Substitutions in a minibinder against ribosomal protein L11 methyltransferase

The target is ribosomal protein L11 methyltransferase from Parachlamydia.

Target sequence: MITYRFFIRPQFSSEQAWEELENFGAQPLYSEETEGSKEVVASLGDISFSDFPFTSLQTIGAFAPIHFSPIDWESQWSAHGLDYRDGCVHLDLNQLIDAQNLPVIKLKPGPGFGDLSHASTRIVLRLMKDRVHGQAILDVGSGSGVLSLAAAIMGAKIVWGIDIDPEAVEHAKENLLLNELEGDITFSIEPPTHVLQQQQNILVLMNMIASEQAVAWKSLKSVHHLPGEALISGILQEERELYLQQALRWGWTLLDEIEEEGWLGLHFLRK

Starting binder sequence: RRKLADPEKLMRRLSRGQKFEVYDLLAKFRRERAAAGGDDDDDEELRALLEEAIAAVVARAIEQGQPI

Predicted structure:
């Protein structure tokens, strides 16, 4: 879906331009007024470029398509001090979690979130130390797959990574293949409910913002009755009290808590 | 000045990385307000700060040619 910048003629307001664009079937997303410039950013919805009546718009003096640039992952990862080479970032967890002899994790560029550049990912990896070996792992919102891959190299019995974004799932599968790991690791959109219900215990990992966690956990009824633990991040210090109230309603008891750069890591006993 | 069609809809369209950026900005804005003597308990002001953070991430993405 192509998005356009529509530059508003000086005599019209953003509200007038917004309404006109909607009346012609465009889908405004955002407007901005700065000194000397007014614009609406909108898509054409299902209307093709050739069918949209640009010259009939009274409020708009000019327009331009937004050409999305590929993300420059090399520069982005290098700016965070990550070892990017040969088209991949190479993540050495040994120093991060004070471990020895863990294999390097390789990640390719892609739409799935998660590498060592954000505090929340580092937080969950620290919480995972000494808690993953022999466990059945459910990685909720698996993103790039980094936490699932980490669980596998830390000796998890079996790992399921789930994410509602099909592009993230495909990215995580590519990362799995890249690492040539032998183990029972699966990435999917749908939770593997039948297999999950056969487990005696499940260690849940969630690194997502609080609202996404609430939705995801509500959708995972098959896990609610299985005992185990949860390792959580994606929660700001300011959200602590509200999150703990929600966790208590889920039957979770706080066992441990860490903080990095204003983000919380929370370790729960579930049930 | 920035206006959003629907902050909740835009927030749902953001990538997970962009959502984390919104929350990084929100935390920054709240700390700056607290340092200036503001009250962190005002729900309307918290919503305004969140909308400001969403708007900033969206504007930067458009400026840099990044998808939303």
């Amino acid at each position: 879906m192509i998005t356009y910048r529509f530059f508003i003629r000086p005599q019209f307001s953003s509200e007038q331009a917004w309404e006109e664009l909607e009346n012609f079937g465009a889908q405004p997303l955002y407007s901005e007024e700065t000194e000397g410039s007014k614009e609406v950013v909108a898509s054409l919805g299902d209307i093709s470029f050739s069918d949209f009546p640009f010259t009939s718009l009274q409020t708009i003096g000019a327009f331009a398509p937004i050409h999305f640039s590929p993300i420059d992952w090399e520069s982005q990862w290098s700016a965070h001090g990550l070892d990017y080479r040969d088209g991949c970032v190479h993540l050495d967890l040994n120093q991060l979690i004070d471990a020895q002899n863990l294999p390097v994790i390789k990640l390719k560029p892609g739409p799935g979130f998660g590498d060592l550049s954000h505090a929340s990912t580092r937080i969950v990896l620290r919480l995972m130390k000494d808690r993953v070996h022999g466990q059945a792992i459910l990685d909720v919102g698996s993103g790039s797959g980094v936490l699932s891959l980490a669980a596998a190299i830390m000796g998890a019995k079996i790992v399921w990574g789930i994410d509602i974004d099909p592009e993230a799932v495909e990215h995580a599968k590519e990362n799995l293949l890249l690492n040539e790991l032998e183990g029972d690791i699966t990435f999917s959109i749908e939770p593997p409910t039948h297999v999950l219900q056969q487990q005696q215990n499940i260690l849940v990992l969630m690194n997502m913002i609080a609202s996404e966690q609430a939705v995801a956990w509500k959708s995972l009824k098959s896990v609610h009755h299985l005992p185990g633990e949860a390792l959580i991040s994606g929660i700001l210090q300011e959200e602590r009290e509200l999150y703990l109230q929600q966790a208590l309603r889920w039957g979770w008891t706080l066992l441990d808590e860490i903080e990095e750069e204003g983000w919380l890591g929370l370790h729960f006993l579930r049930k | 000045r920035r206006k959003l069609a629907d902050p909740e809809k835009l927030m749902r369209r953001l990538s997970r990385g962009q959502k984390f950026e919104v929350y990084d900005l929100l935390a920054k804005f709240r700390r700056e307000r607290a340092a200036a003597g503001g009250d962190d308990d005002d729900d309307e002001e918290l919503r305004a700060l969140l909308e400001e953070a969403i708007a900033a991430v969206v504007a930067r993405a458009i400026e840099q040619g990044q998808p939303i």

All structures here are computed, so read every effect on binding as a prediction, not a measurement.

In our computational screen, changing binder Arg2 to Ser and Lys19 to Arg is predicted to leave binding about the same. On the binder's strand, Ser2 still touches target Tyr30 but gives up the salt bridge to Glu32. In helix 2, Arg19 keeps the positive charge and the salt bridge to target Glu212, while binder Arg16 loses its own bridge to that glutamate. These losses appear tolerable, and the parent sequence stays.

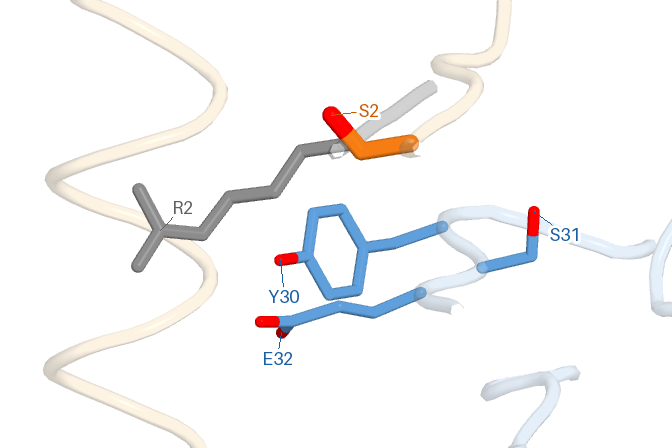
Arg2 to Ser beside target Tyr30, Ser31 and Glu32, with the old side chain gray, the new one orange and target residues blue. Here and below, any dashes link polar atoms that lie close in one sampled model; the text follows the consensus of the predictions, so the two can differ.

The model says that Tyr23 to Leu, in helix 2, leaves the interface about as strong as before. Leucine loses contact with target Glu239 but still rests against Ile209, Leu236 and Trp263. Covering this hydrophobic patch apparently needs neither a ring nor a hydroxyl. The parent is kept.

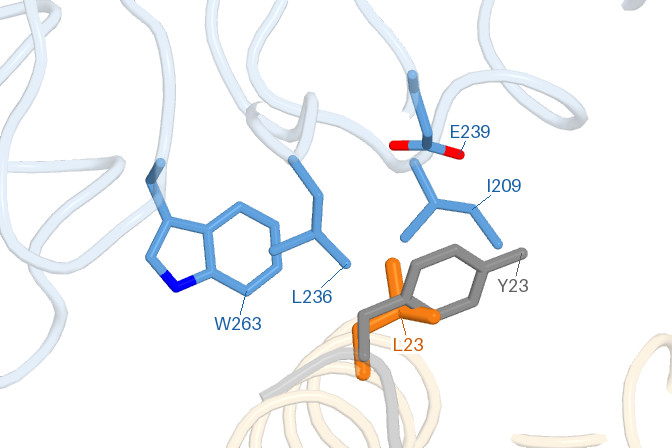
Tyr23 to Leu with target Ile209, Leu236, Glu239 and Trp263.

The Phe20 to Val substitution lowers predicted affinity. In the parent, this helix 2 ring sits among target Phe113, His118, Ser120, Asn207, Met208, Gly234 and Trp263. Valine only grazes Trp263, the binder shifts, and its Arg16 trades salt bridges with target Asp163 and Glu212 for one with Asp115. Valine is probably too short to fill the pocket, and Phe20 stays.

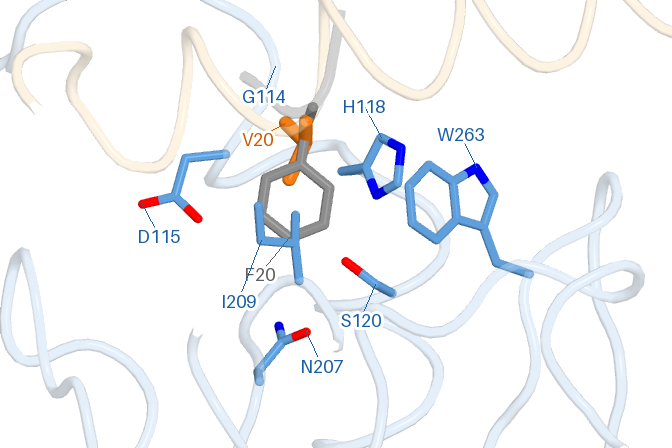
Phe20 to Val with target residues including His118, Ser120, Asn207 and Trp263.

Together, Leu10 to Met, Phe20 to Pro and Gln64 to Asn are expected to weaken the complex severely. The model cannot place this variant reliably on the target. Leu10 and Gln64 only brush target Leu29 and Ser69 in the parent, so suspicion falls on proline, which removes the pocket-filling ring and tends to disrupt helices. The variant cannot isolate that cause, and it is discarded.

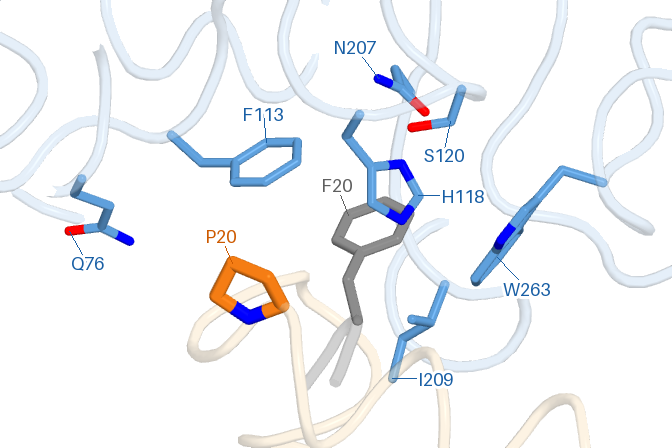
Phe20 to Pro, laid onto the parent's pose, near target Phe113, His118 and Trp263.

When Phe20 to Thr is introduced alone, predicted binding declines sharply. Again no dependable binding arrangement emerges, so a single change here is enough to undo the modeled interface. Threonine is about as small as valine and more polar, which likely makes it a still poorer replacement for a buried ring. The parent remains.

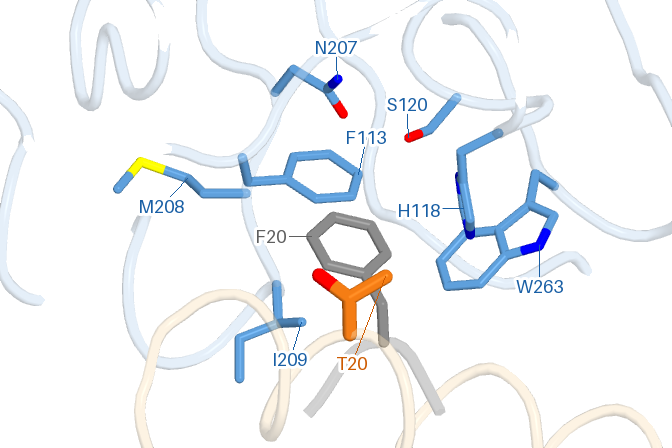
Phe20 to Thr with target residues including Phe113, His118, Met208 and Trp263.

In the screen, Arg2 to Tyr with Lys3 to Leu is predicted to weaken binding. Tyr2 touches target Tyr30 but cannot form the salt bridge to Glu32. Leu3 keeps the backbone hydrogen bond to Ser31 and lies against Glu15 and Trp18, but loses the salt bridge to Glu15. Binder Ala5 also loses its backbone bond to target Leu29. Since the Glu32 bridge seemed dispensable earlier, losing the lysine or both charges may be the problem. Neither substitution is kept.

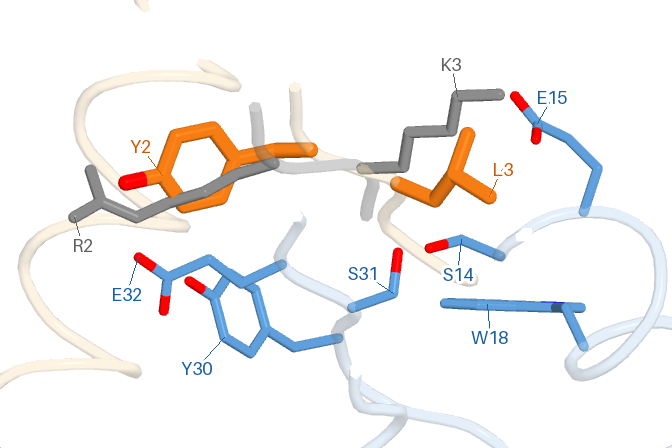
Arg2 to Tyr and Lys3 to Leu near target Glu15, Trp18, Tyr30 and Glu32.

According to the model, Ile62 to Val, in helix 3, strengthens the interface. Isoleucine touches target Tyr30, Val41 and Ile66, whereas valine touches Thr3 and Ile66, and binder Gln66 now meets target Ile71. The smaller side chain may let this end of the binder settle better, though the contacts offer no clear explanation. This variant becomes the parent sequence.

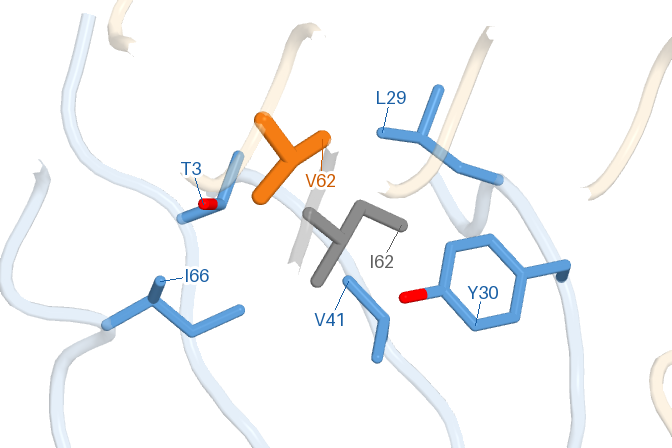
Ile62 to Val with target Thr3, Leu29, Tyr30, Val41 and Ile66.

The pair Arg1 to Lys and Ala27 to Leu boosts predicted affinity. Position 1 keeps its backbone hydrogen bond to target Glu33. In helix 2, Ala27 has no consistent contact in the current parent, while leucine reaches target Leu236, Gly262 and Trp263. The added hydrophobic contact is the likelier source of the gain, although neither substitution is tested alone. Both carry forward, even with the contact between binder Gln66 and target Ile71 gone.

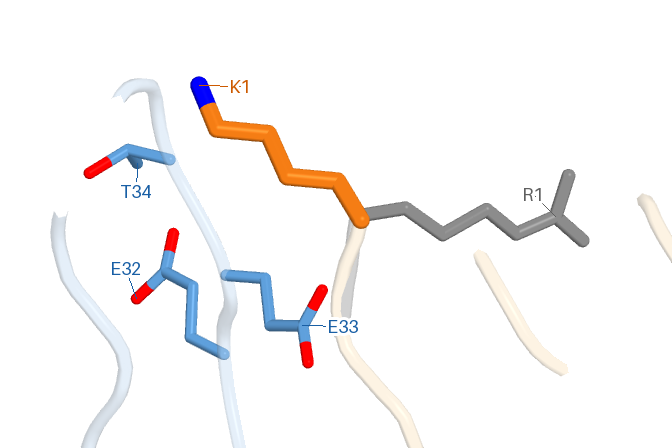
Arg1 to Lys beside target Glu32, Glu33 and Thr34.

Arg16 to Tyr, in helix 2, is expected to weaken the complex greatly. Arginine forms salt bridges with target Asp163 and Glu212, donates a hydrogen bond to the Gly141 backbone and lies against Phe113 and Met208. Tyrosine merely touches Met208 and Glu212. This acidic site seems to need a long, positively charged side chain, so Arg16 stays.

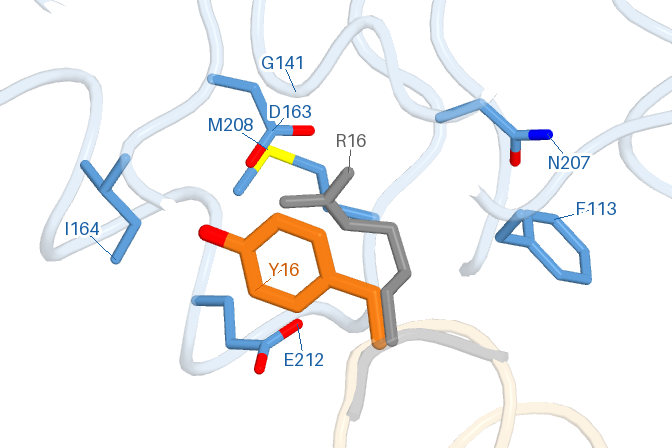
Arg16 to Tyr with target residues including Gly141, Asp163, Met208 and Glu212.

When Ala5 to Ile, Leu26 to Tyr and Leu46 to Lys enter the parent together, predicted binding improves. In helix 2, Leu26 hardly reaches target Glu238, but tyrosine hydrogen-bonds to it and leans on Leu236. Ile5, in the loop after the strand, keeps contact with target Trp18 while losing the backbone bond to Leu29. Lys46, in helix 3, only skims Glu238. Elsewhere, binder Leu10, Val62 and Gly65 gain contacts with target Leu29, Val41 and Met1, respectively. Tyr26 is a plausible contributor, but the credit cannot be divided, and all three join the parent sequence.

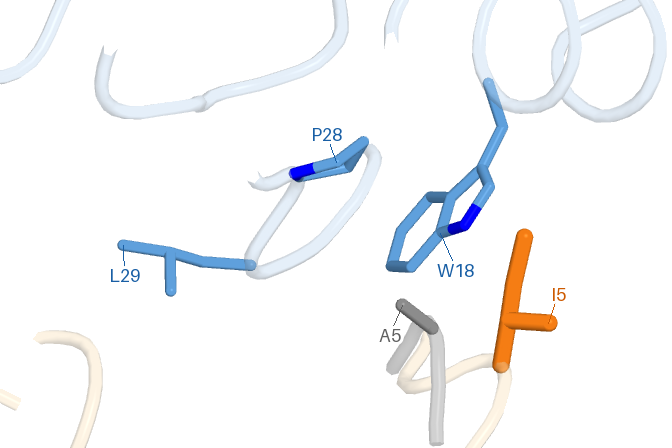
Ala5 to Ile with target Trp18, Pro28 and Leu29.

The screen predicts little change in binding for Tyr23 to Leu combined with Asp40 to Ala. Leucine again covers target Ile209, Leu236 and Trp263, just as tyrosine does. Position 40, in a loop, makes no lasting contact with either side chain, which probably explains its tolerance. The parent is unchanged.

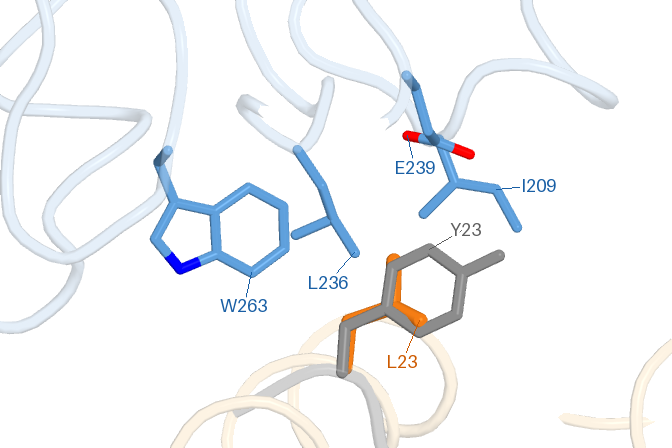
Tyr23 to Leu near target Ile209, Leu236, Glu239 and Trp263.

The model says that Met11 to Phe with Tyr23 to Leu leaves the strength of the interface roughly intact. In helix 1, Phe11 rests on target Ile209, which methionine scarcely reaches, and Leu23 keeps the tyrosine's partners. Meanwhile, binder Phe20 gains target Ile209 but loses Ser120, and binder Lys19 fits less closely against target Glu212. Gains and losses may cancel, and neither substitution is adopted.

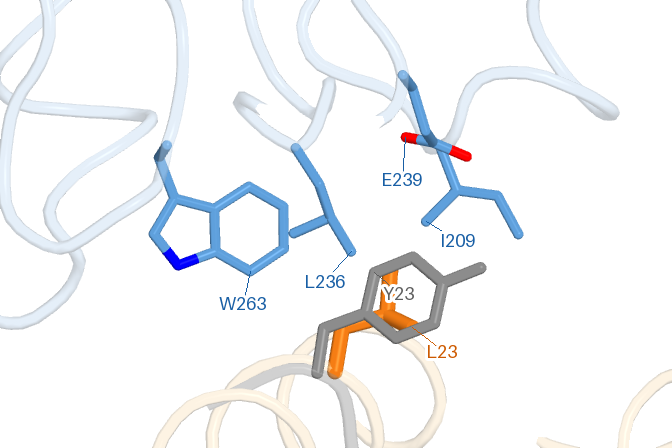
Tyr23 to Leu, in the variant with Phe11, beside target Ile209, Leu236 and Trp263.

The combination of Arg31 to Lys, Ala56 to Glu and Arg60 to Lys largely spares predicted affinity. Arg31, in helix 2, only brushes target Glu261, and lysine loses that touch. Positions 56 and 60, in helix 3, have no stable target contact before or after. Binder Gly65 loses its backbone bond to target Met1, apparently at little cost. The parent stays.

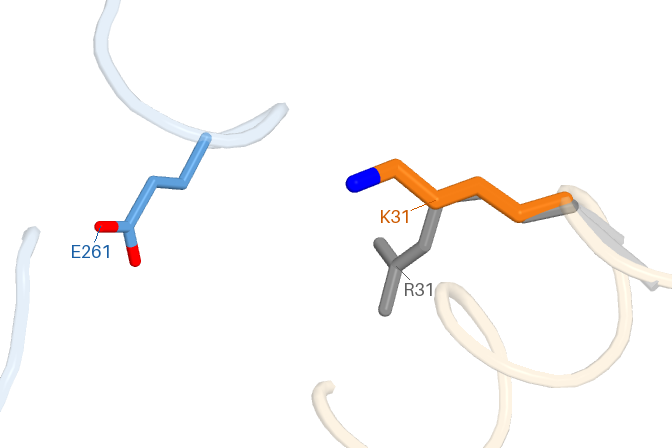
Arg31 to Lys near target Glu261.

On its own, Met11 to Phe is expected to leave the complex about as stable as before. The ring again meets target Ile209, and binder Phe20 again exchanges target Ser120 for Ile209. An extra hydrophobic contact evidently need not bring a net gain, and Met11 is retained.

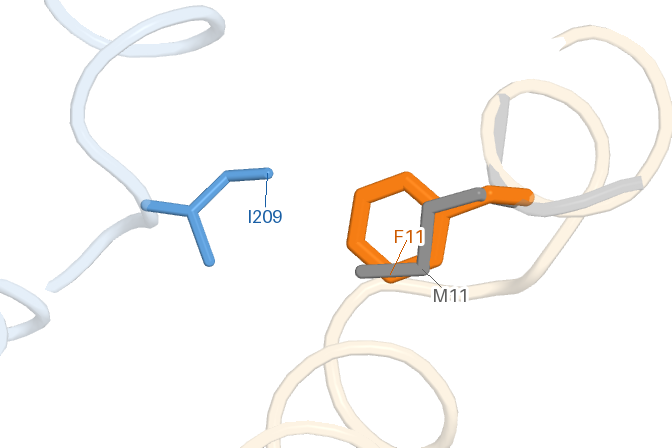
Met11 to Phe with target Ile209.

When Phe20 to Leu is introduced, predicted binding declines. Leucine touches target Asp115, His118 and Trp263, but misses Phe113, Ser120, Asn207, Met208 and Gly234. Binder Arg16 also loses its salt bridge to target Glu212. Hydrophobicity alone seems insufficient here, and the size and flat shape of the ring probably matter. Phe20 is kept.

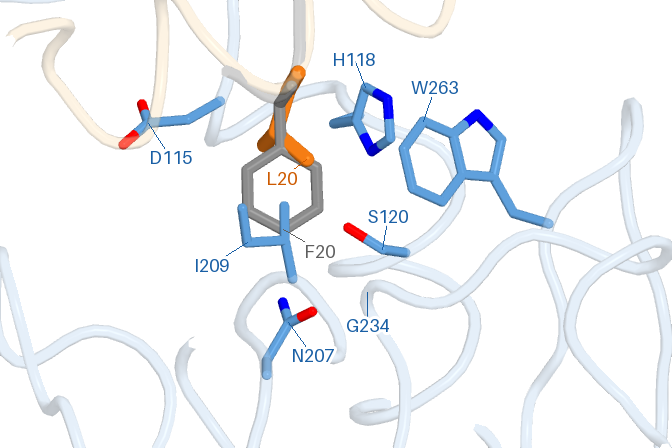
Phe20 to Leu with target residues including Asp115, His118, Gly234 and Trp263.

The best design overall carries Arg1 to Lys, Ala5 to Ile, Leu26 to Tyr, Ala27 to Leu, Leu46 to Lys and Ile62 to Val. It is predicted to bind far better than the starting binder, with a confidently modeled interface.

Final binder sequence: KRKLIDPEKLMRRLSRGQKFEVYDLYLKFRRERAAAGGDDDDDEEKRALLEEAIAAVVARAVEQGQPI

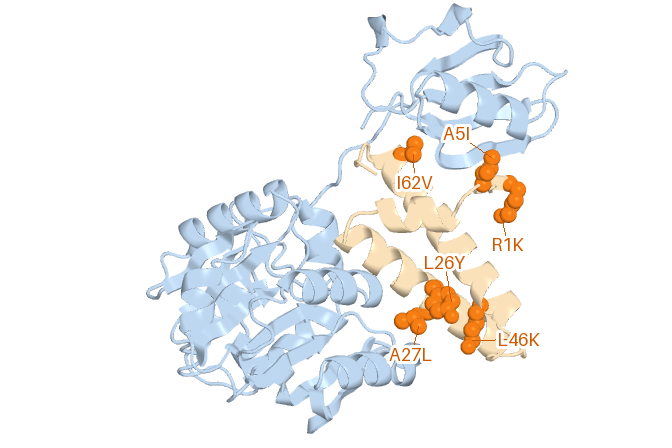
The whole final complex, with the target pale blue, the binder pale orange and side chains that differ from the start as orange spheres.

For this target, the predictions favor a binder anchored through helix 2, with Phe20 in the pocket lined by target Phe113, His118, Met208 and Trp263, and Arg16 paired with target Asp163 and Glu212. Position 19 accepts lysine or arginine beside target Glu212, and position 23 accepts tyrosine or leucine on the hydrophobic patch. Tyr26 and Leu27, each gained alongside other substitutions, extend the contact around target Leu236 and Glu238. Away from this helix, the models favor valine over isoleucine at position 62 and a strand that pairs with the target's backbone, with Lys3 facing target Glu15. They disfavor smaller or polar residues at position 20, tyrosine in place of Arg16, and replacing both Arg2 and Lys3 with bulky, uncharged side chains.